Engineer: How does a nanobody grip a mostly helical surface where greasy isoleucines and leucines lie among charged side chains? That is the problem on the phage derived protein Gp49-like, from Flavobacterium.

The target sequence, possibly one domain of the protein, is: MEVKFAKQVGEFLQKVDLKHRIKIIENIELATNNINSNLLKKLTNEIWEFRTRIQGIHYRILCFWDKRDKENTIIFCSNGFIKKTNKTPLNEITKANKIHTEYFT

The starting nanobody is: QVQLAESGGGLVQPGGSLRLSCSASGGNIFLVLMGWYRQAPGKQRELVASIMALVDDLTNYADSVKGRFTISRDNVEKRVYLEMNNLKPEDTAVYYCNAISSDGDYWGQGTQVTVSS

Modelled complex:
């Protein structure tokens, strides 16, 4: 299993405080080792989110699975944001869906 | 308990090249951020380069080494490398390997790099 990142996720992470960035990356690693964790949740049929909470800030990274290679499943991270409400913003889900469509076209 | 070991330091002429290596051993801790610091006599320790796990494009370099030094990491072997090209006398320092996780901040013993004619 590999985790891959769209360029905009790298750019988002560069703007995040270093302590928070370290925790986000650790949580991604933990979630990929334990799929049933609270750190990776399904949002739609295709879109999932990595979750990190630190110092009252709720970080989200949207992703999707690529299982076309039986020997190497990929999790592709499409976009990242700070969640300010109880629901994942529709515009962020729309971005992730667009990237998902482009990835598989 | 994580231990970091540096190698590859030495004496080199100006314009020369060196490759530093750092290996991590002990413990079963995911090392999120790895990098190199240096300390010249009478100066404070400064960041040279760092590289984040999982996101290979997430590197950071001191302005004084940009374009001359390249950091890379081998996640399988738990190693970090610093390729130093076009070395200058001002690069003379003890170079320390550093690794950070949420559980701790780890340092190697240091390796001397001397750039002198």
């Amino acid at each position: 299993m590999e985790v891959k990142f769209a360029k905009q996720v790298g750019e988002f992470l560069q703007k995040v405080d270093l302590k928070h960035r370290i925790k986000i990356i650790e949580n991604i690693e933990l979630a990929t080792n334990n799929i049933n964790s609270n750190l990776l949740k399904k949002l739609t049929n295709e879109i999932w989110e990595f979750r990190t909470r630190i110092q009252g800030i709720h970080y989200r990274i949207l992703c999707f699975w690529d299982k076309r290679d039986k020997e190497n499943t990929i999790i592709f991270c499409s976009n990242g944001f700070i969640k300010k409400t109880n629901k994942t913003p529709l515009n962020e889900i729309t971005k992730a869906n667009k990237i998902h469509t482009e990835y598989f076209t | 308990q994580v231990q970091l070991a540096e190698s590859g330091g030495g004496l080199v002429q100006p314009g020369g090249s060196l490759r530093l290596s750092c290996s991590a051993s002990g413990g079963n801790i995911f090392l999120v951020l790895m990098g190199w610091y240096r300390q010249a006599p009478g100066k404070q320790r400064e960041l040279v380069a760092s590289i984040m796990a999982l996101v290979d494009d997430l590197t950071n370099y001191a302005d004084s080494v940009k374009g001359r030094f390249t950091i890379s990491r081998d996640n399988v072997e738990k190693r970090v490398y610093l390729e130093m090209n076009n070395l200058k006398p001002e690069d003379t320092a003890v170079y320390y390997c550093n690794a950070i996780s949420s559980d701790g901040d780890y340092w190697g013993q240091g390796t001397q790099v001397t750039v002198s004619s």

Analyst: It has to cover the nonpolar patches without burying charges that lack partners. All structures and changes in binding here are computed, and none is measured. Numbering is sequential along each chain, not by an antibody scheme.

Engineer: Replacements are named by nanobody position. What does M52R+L58S do in CDR2?

Analyst: The predicted effect is strongly negative. M52 lies against the target's R21 and I25, and L58 against its Q14, but the variant has no reliable placement. An arginine beside R21 could be repelled, though the two replacements aren't separated here.

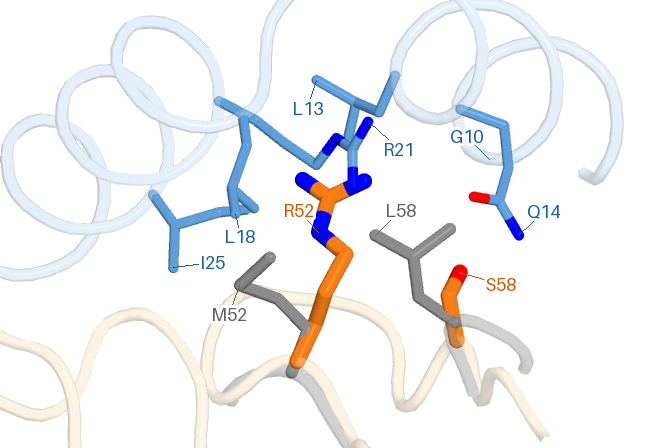
M52R+L58S laid onto the earlier pose near target Q14, R21 and I25, with old side chains gray, new ones orange and target residues blue. Each close-up shows one of several predicted models, with close polar atoms joined by dashes; only those that persist from model to model count as bonds in the text.

Engineer: And the neighboring A53V?

Analyst: It is predicted to impair binding severely. A53 only grazes the target's I25, and with valine the binding mode becomes uncertain. Perhaps the loop has no room for a branched side chain.

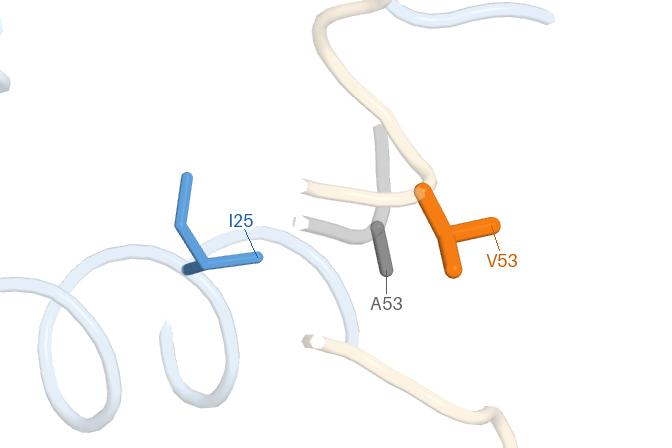
A53V beside target I25.

Engineer: What about L58R?

Analyst: The predicted effect is neutral, so the starting design remains the running best. Arginine rests against the target's Q14 as leucine does, and the nanobody's V55 picks up target I25. Arginine's long carbon stem can plausibly stand in for leucine.

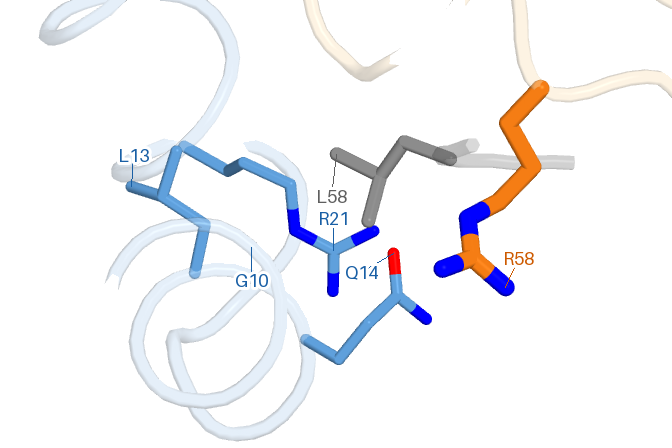
L58R with target G10, L13, Q14 and R21.

Engineer: How does F30L fare in CDR1?

Analyst: It is inferior by the score. The F30 ring spans the target's I25, E26 and E29, while the leucine variant has no dependable pose. Leucine may cover that stretch of helix less well.

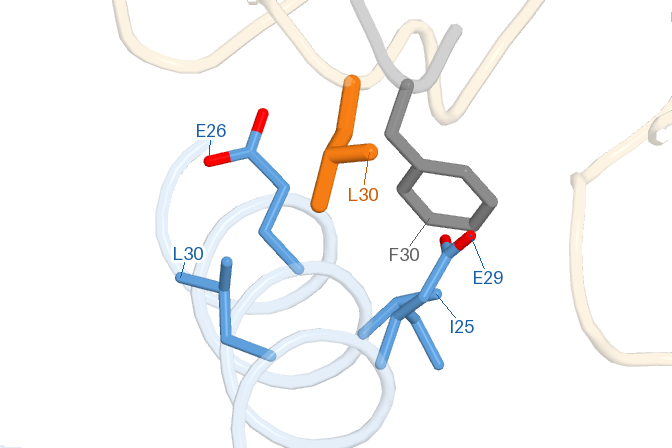
F30L near target I25, E26 and E29.

Engineer: What happens with L54S?

Analyst: The predicted effect is negative, and large. L54 sits among the target's F5, I25 and I28, and with serine the complex can't be placed with confidence. A small polar group probably leaves that hydrophobic cluster unfilled.

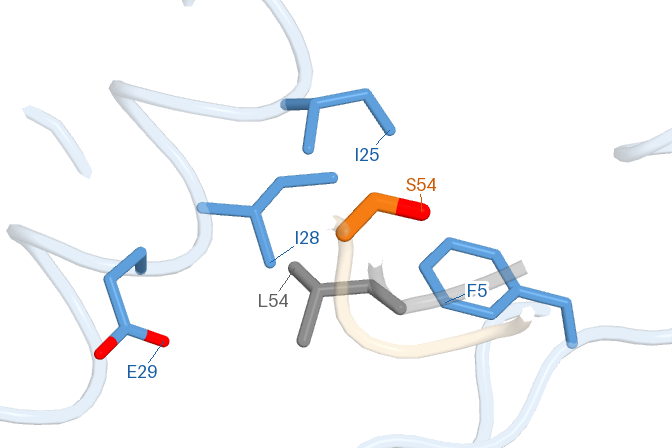
L54S laid onto the earlier pose, with target F5, I25, I28 and E29.

Engineer: Suppose the variant is F30L+L58S.

Analyst: It is about level by the score, and isn't kept. Leucine at position 30 retains only the target's E29, and S58 has no lasting contact. Why the pair fares better than F30L alone isn't evident from the contacts. Still, serine can be tolerated at 58, which casts suspicion on M52R in the earlier pair.

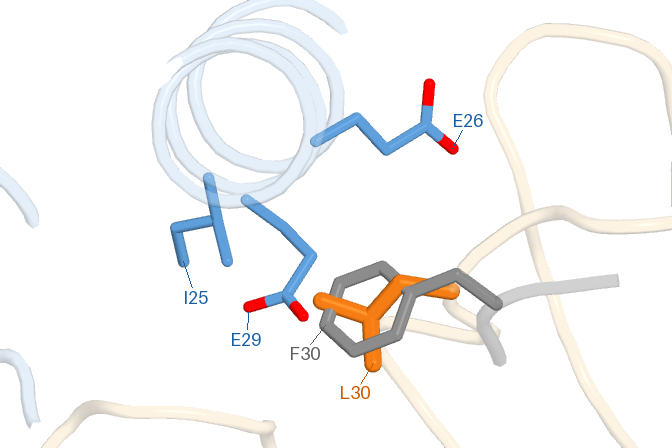
F30L with target I25, E26 and E29.

Engineer: And V55R+L58R?

Analyst: That pair is predicted to impair binding greatly. V55 touches the target's F5 and L58 its Q14, but no trustworthy pose emerges with the arginines. Since L58R alone is neutral, the likely trouble is a charge at the hydrophobic position 55, or two positive charges close together.

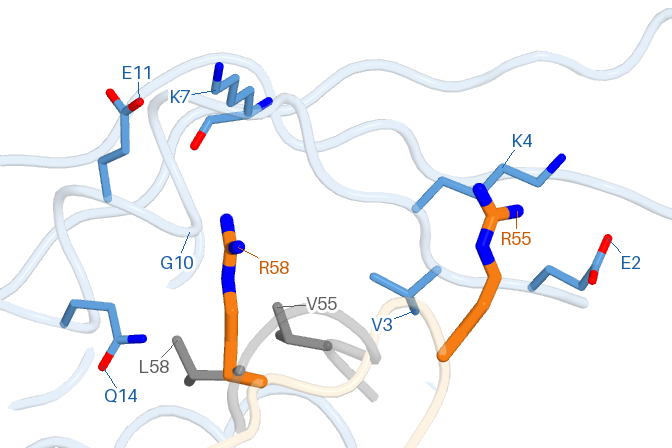
V55R+L58R laid onto the earlier pose near target K4, K7, E11 and Q14.

Engineer: What does L33Y do in CDR1?

Analyst: It is predicted to improve binding, and becomes the running best. Leucine reaches only the target's L18, whereas tyrosine reaches both L18 and I22. The larger side chain seems to cover more of this nonpolar patch.

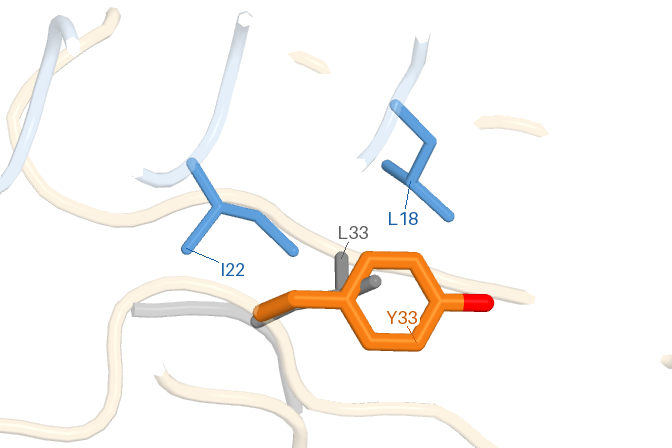
L33Y with target L18 and I22.

Engineer: On that design, what about F30I+Y33R+V55I?

Analyst: The variant is far inferior by the score, and its pose is uncertain. In the running best, F30 meets the target's E29, Y33 its L18 and I22, and V55 its F5 and I25. Putting a charge on the L18 and I22 patch is a plausible cause, but three replacements share the result.

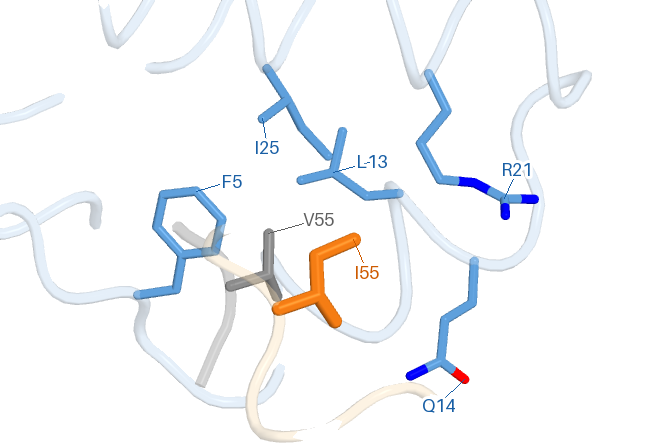
V55I near target F5, L13 and I25.

Engineer: How does M52I compare?

Analyst: Its predicted effect is negative. Methionine lies along the target's R21, I22 and I25, while isoleucine merely brushes L18, R21 and I25. Both are hydrophobic, so methionine's reach and flexibility probably matter.

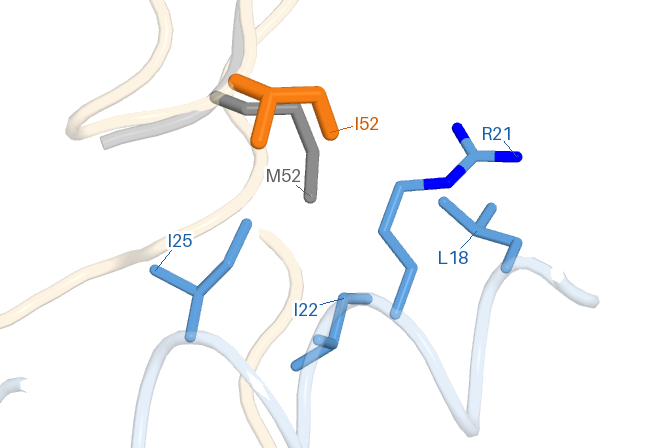
M52I with target L18, R21, I22 and I25.

Engineer: And V32Y+V55M?

Analyst: Together they are predicted to impair binding sharply, and no clear pose remains. V32 sits against the target's I22, I25 and E26, and V55 against its F5 and I25. Both replacements add bulk, so crowding at either place is possible.

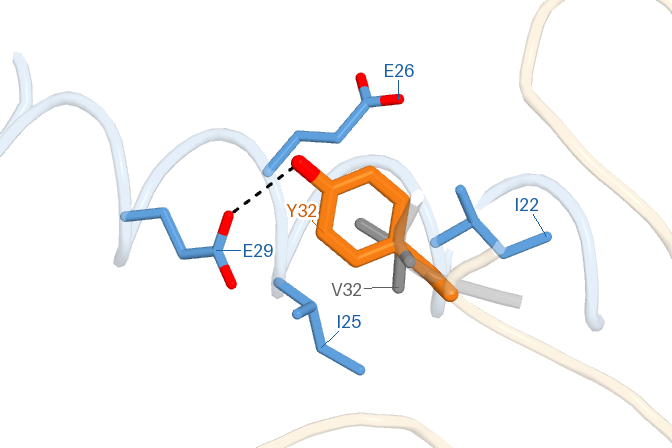
V32Y near target I22, I25 and E26.

Engineer: What does Y33F do?

Analyst: The predicted effect is strongly negative. Phenylalanine touches the same target residues as tyrosine, L18 and I22, so the contacts don't explain it. The hydroxyl apparently matters, although it shows no hydrogen bond to the target, and ring size can't be the whole reason for tyrosine's advantage.

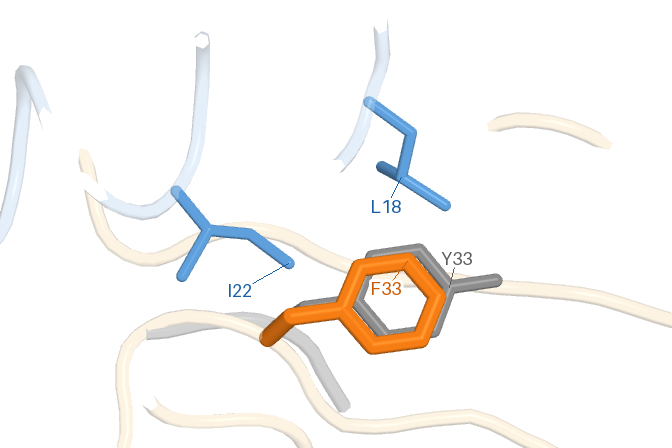
Y33F with target L18 and I22.

Engineer: How about F30I+V32A+G104D?

Analyst: Predicted binding is essentially unchanged, and the running best stays. I30 adds the target's E26 and L30 to E29, A32 keeps I22 and I25 but drops E26, and position 104 makes no steady contact either way. Elsewhere, the nanobody's L54 reaches target I28, and its K78 and D105 form salt bridges with target E29 and K19. Extra contacts need not add up to a predicted gain.

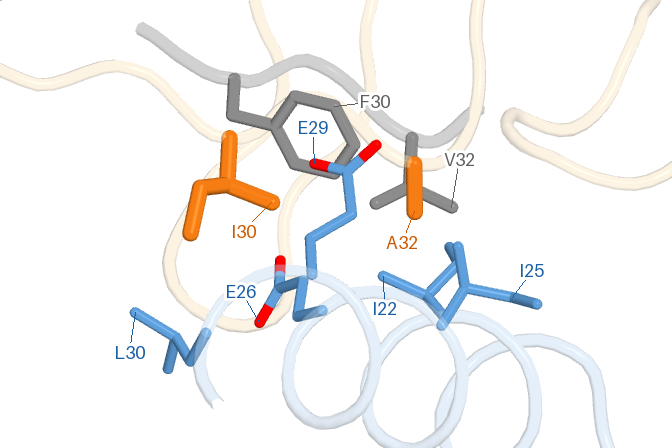
F30I and V32A with target I22, I25, E26, E29 and L30.

Engineer: And F30I+I100R?

Analyst: Again the predicted effect is neutral, and neither is kept. I30 holds the target's E29 and adds its L30. In CDR3, R100 leans on target I22 as isoleucine does, presumably through its carbon stem.

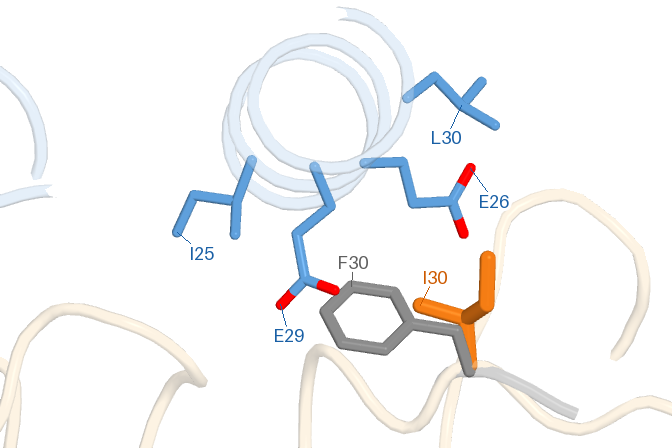
F30I with target I25, E26, E29 and L30.

Engineer: What comes of V32A+D103S?

Analyst: It is far superior by the score, and is the new running best. A32 keeps the target's I22 and I25 and lets go of E26, while neither residue at 103 holds a contact. The nanobody's F30 gains target I25, L54 gains I28, and L58 gains G10. A smaller residue at 32 may let the loops settle closer, and losing a negative charge may help as well. Neither can take sole credit, especially as V32A also appears in a neutral variant.

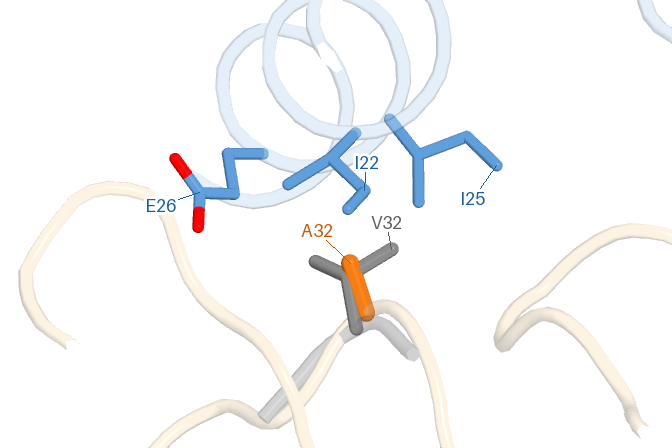
V32A with target I22, I25 and E26.

Engineer: From there, what does F30I+V55I do?

Analyst: The predicted effect is negative by a wide margin. I30 gives up the target's I25, keeps E26 and E29, and adds L30. I55 extends from target F5 to L13 and I25, while the nanobody's L58 loses G10 and L13. The loops may be sitting less well, but F30I occurs in neutral variants too, so any cost it carries seems to depend on context.

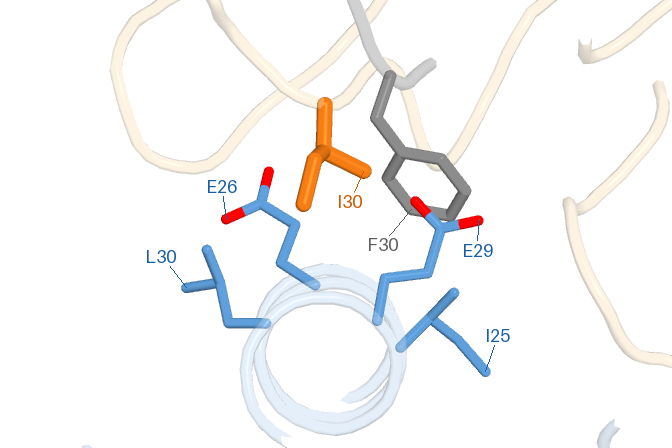
F30I among target I25, E26, E29 and L30.

Engineer: What about V55I+D57Y+I100R?

Analyst: This variant is predicted to improve binding, and all three replacements join the running best. I55 stays on the target's F5, and R100 on its I22. D57 has no steady contact, but Y57 hydrogen bonds to the target backbone at F5 and A6 and lies over G10, where the lack of a side chain leaves room for a ring. That makes Y57 the likeliest contributor, though it isn't tested alone.

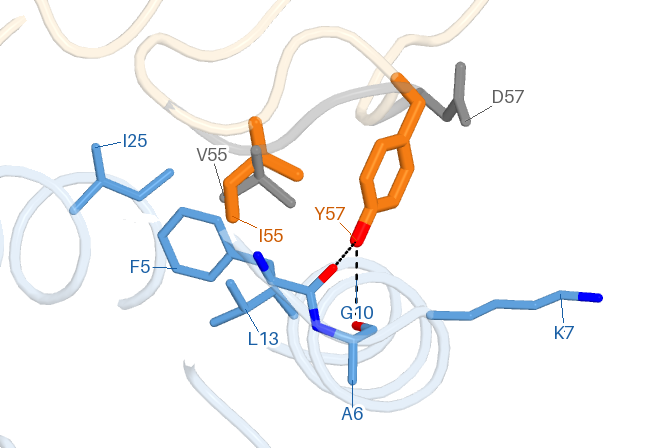
V55I and D57Y near target F5, A6, K7 and G10.

Engineer: And F30Y+L54Y?

Analyst: The pair is much inferior by the score. Y30 keeps the target's E29 but loses I25 and E26. Y54 retains F5 and I25, adds V3 and hydrogen bonds to E29, but leaves I28. The nanobody's M52 also loses target I25, and T59 loses its backbone hydrogen bond to target Q14. The larger side chains may push the loops off the helices, with the blame undivided.

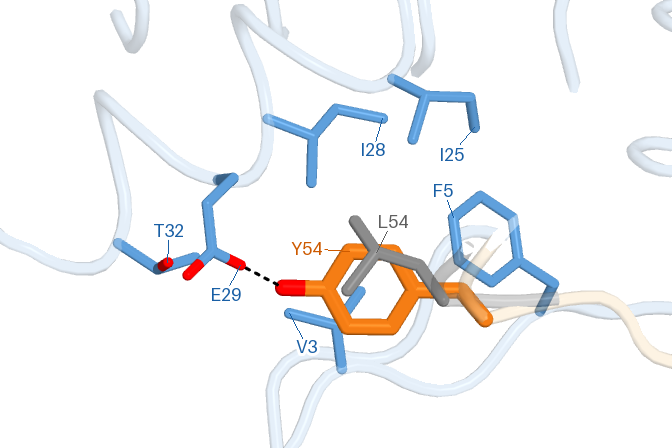
L54Y near target V3, F5, I25, I28 and E29.

Engineer: How does A32N fare?

Analyst: It is predicted to impair binding heavily. Asparagine keeps the target's I22 and I25 and adds a hydrogen bond to the I22 backbone, but the nanobody's F30 loses target I25 and E26. A larger, polar group here probably displaces that ring, at a cost the new bond doesn't repay.

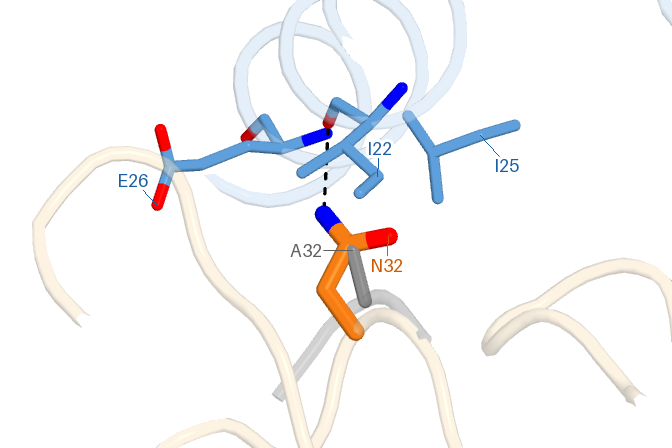
A32N with target I22, I25 and E26.

Engineer: Which design is best overall?

Analyst: The one carrying V32A+L33Y+V55I+D57Y+I100R+D103S. It is far superior to the start by the score, and its interface is predicted with confidence.

Its sequence is: QVQLAESGGGLVQPGGSLRLSCSASGGNIFLAYMGWYRQAPGKQRELVASIMALIDYLTNYADSVKGRFTISRDNVEKRVYLEMNNLKPEDTAVYYCNARSSSGDYWGQGTQVTVSS

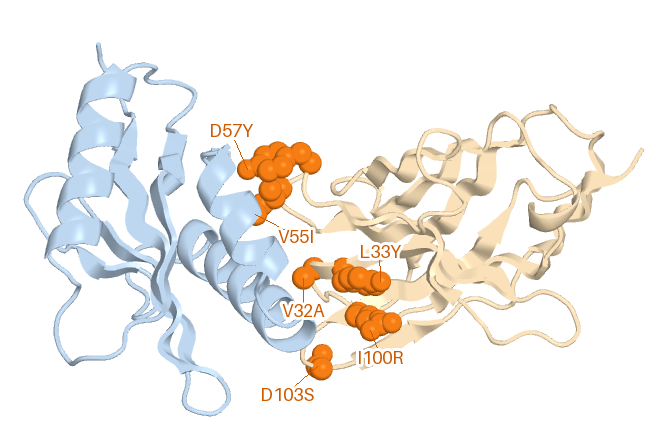
The final complex, with the target pale blue, the nanobody pale orange and side chains that differ from the start as orange spheres.

Engineer: So what does this target want from a binder?

Analyst: The predictions favor close, mostly nonpolar coverage of its F5, L18, I22, I25 and I28. In the nanobody's CDR1, that means phenylalanine at 30, a small residue at 32, and tyrosine specifically at 33. In CDR2, they favor flexible methionine at 52, alanine at 53, leucine at 54 and a branched hydrophobic residue at 55. Around this core, Y57 and T59 make hydrogen bonds involving backbone, and S102 hydrogen bonds to the target's E26. Positions 58 and 100 appear more forgiving, and both can accept arginine.

The predictions disfavor extra bulk at 32 or 53, isoleucine at 52, serine at 54 and losing the hydroxyl at 33. Arginine at 33, 52 or 55 also looks risky, though that evidence comes only from combinations. New hydrogen bonds look worthwhile only when the existing nonpolar contacts stay in place.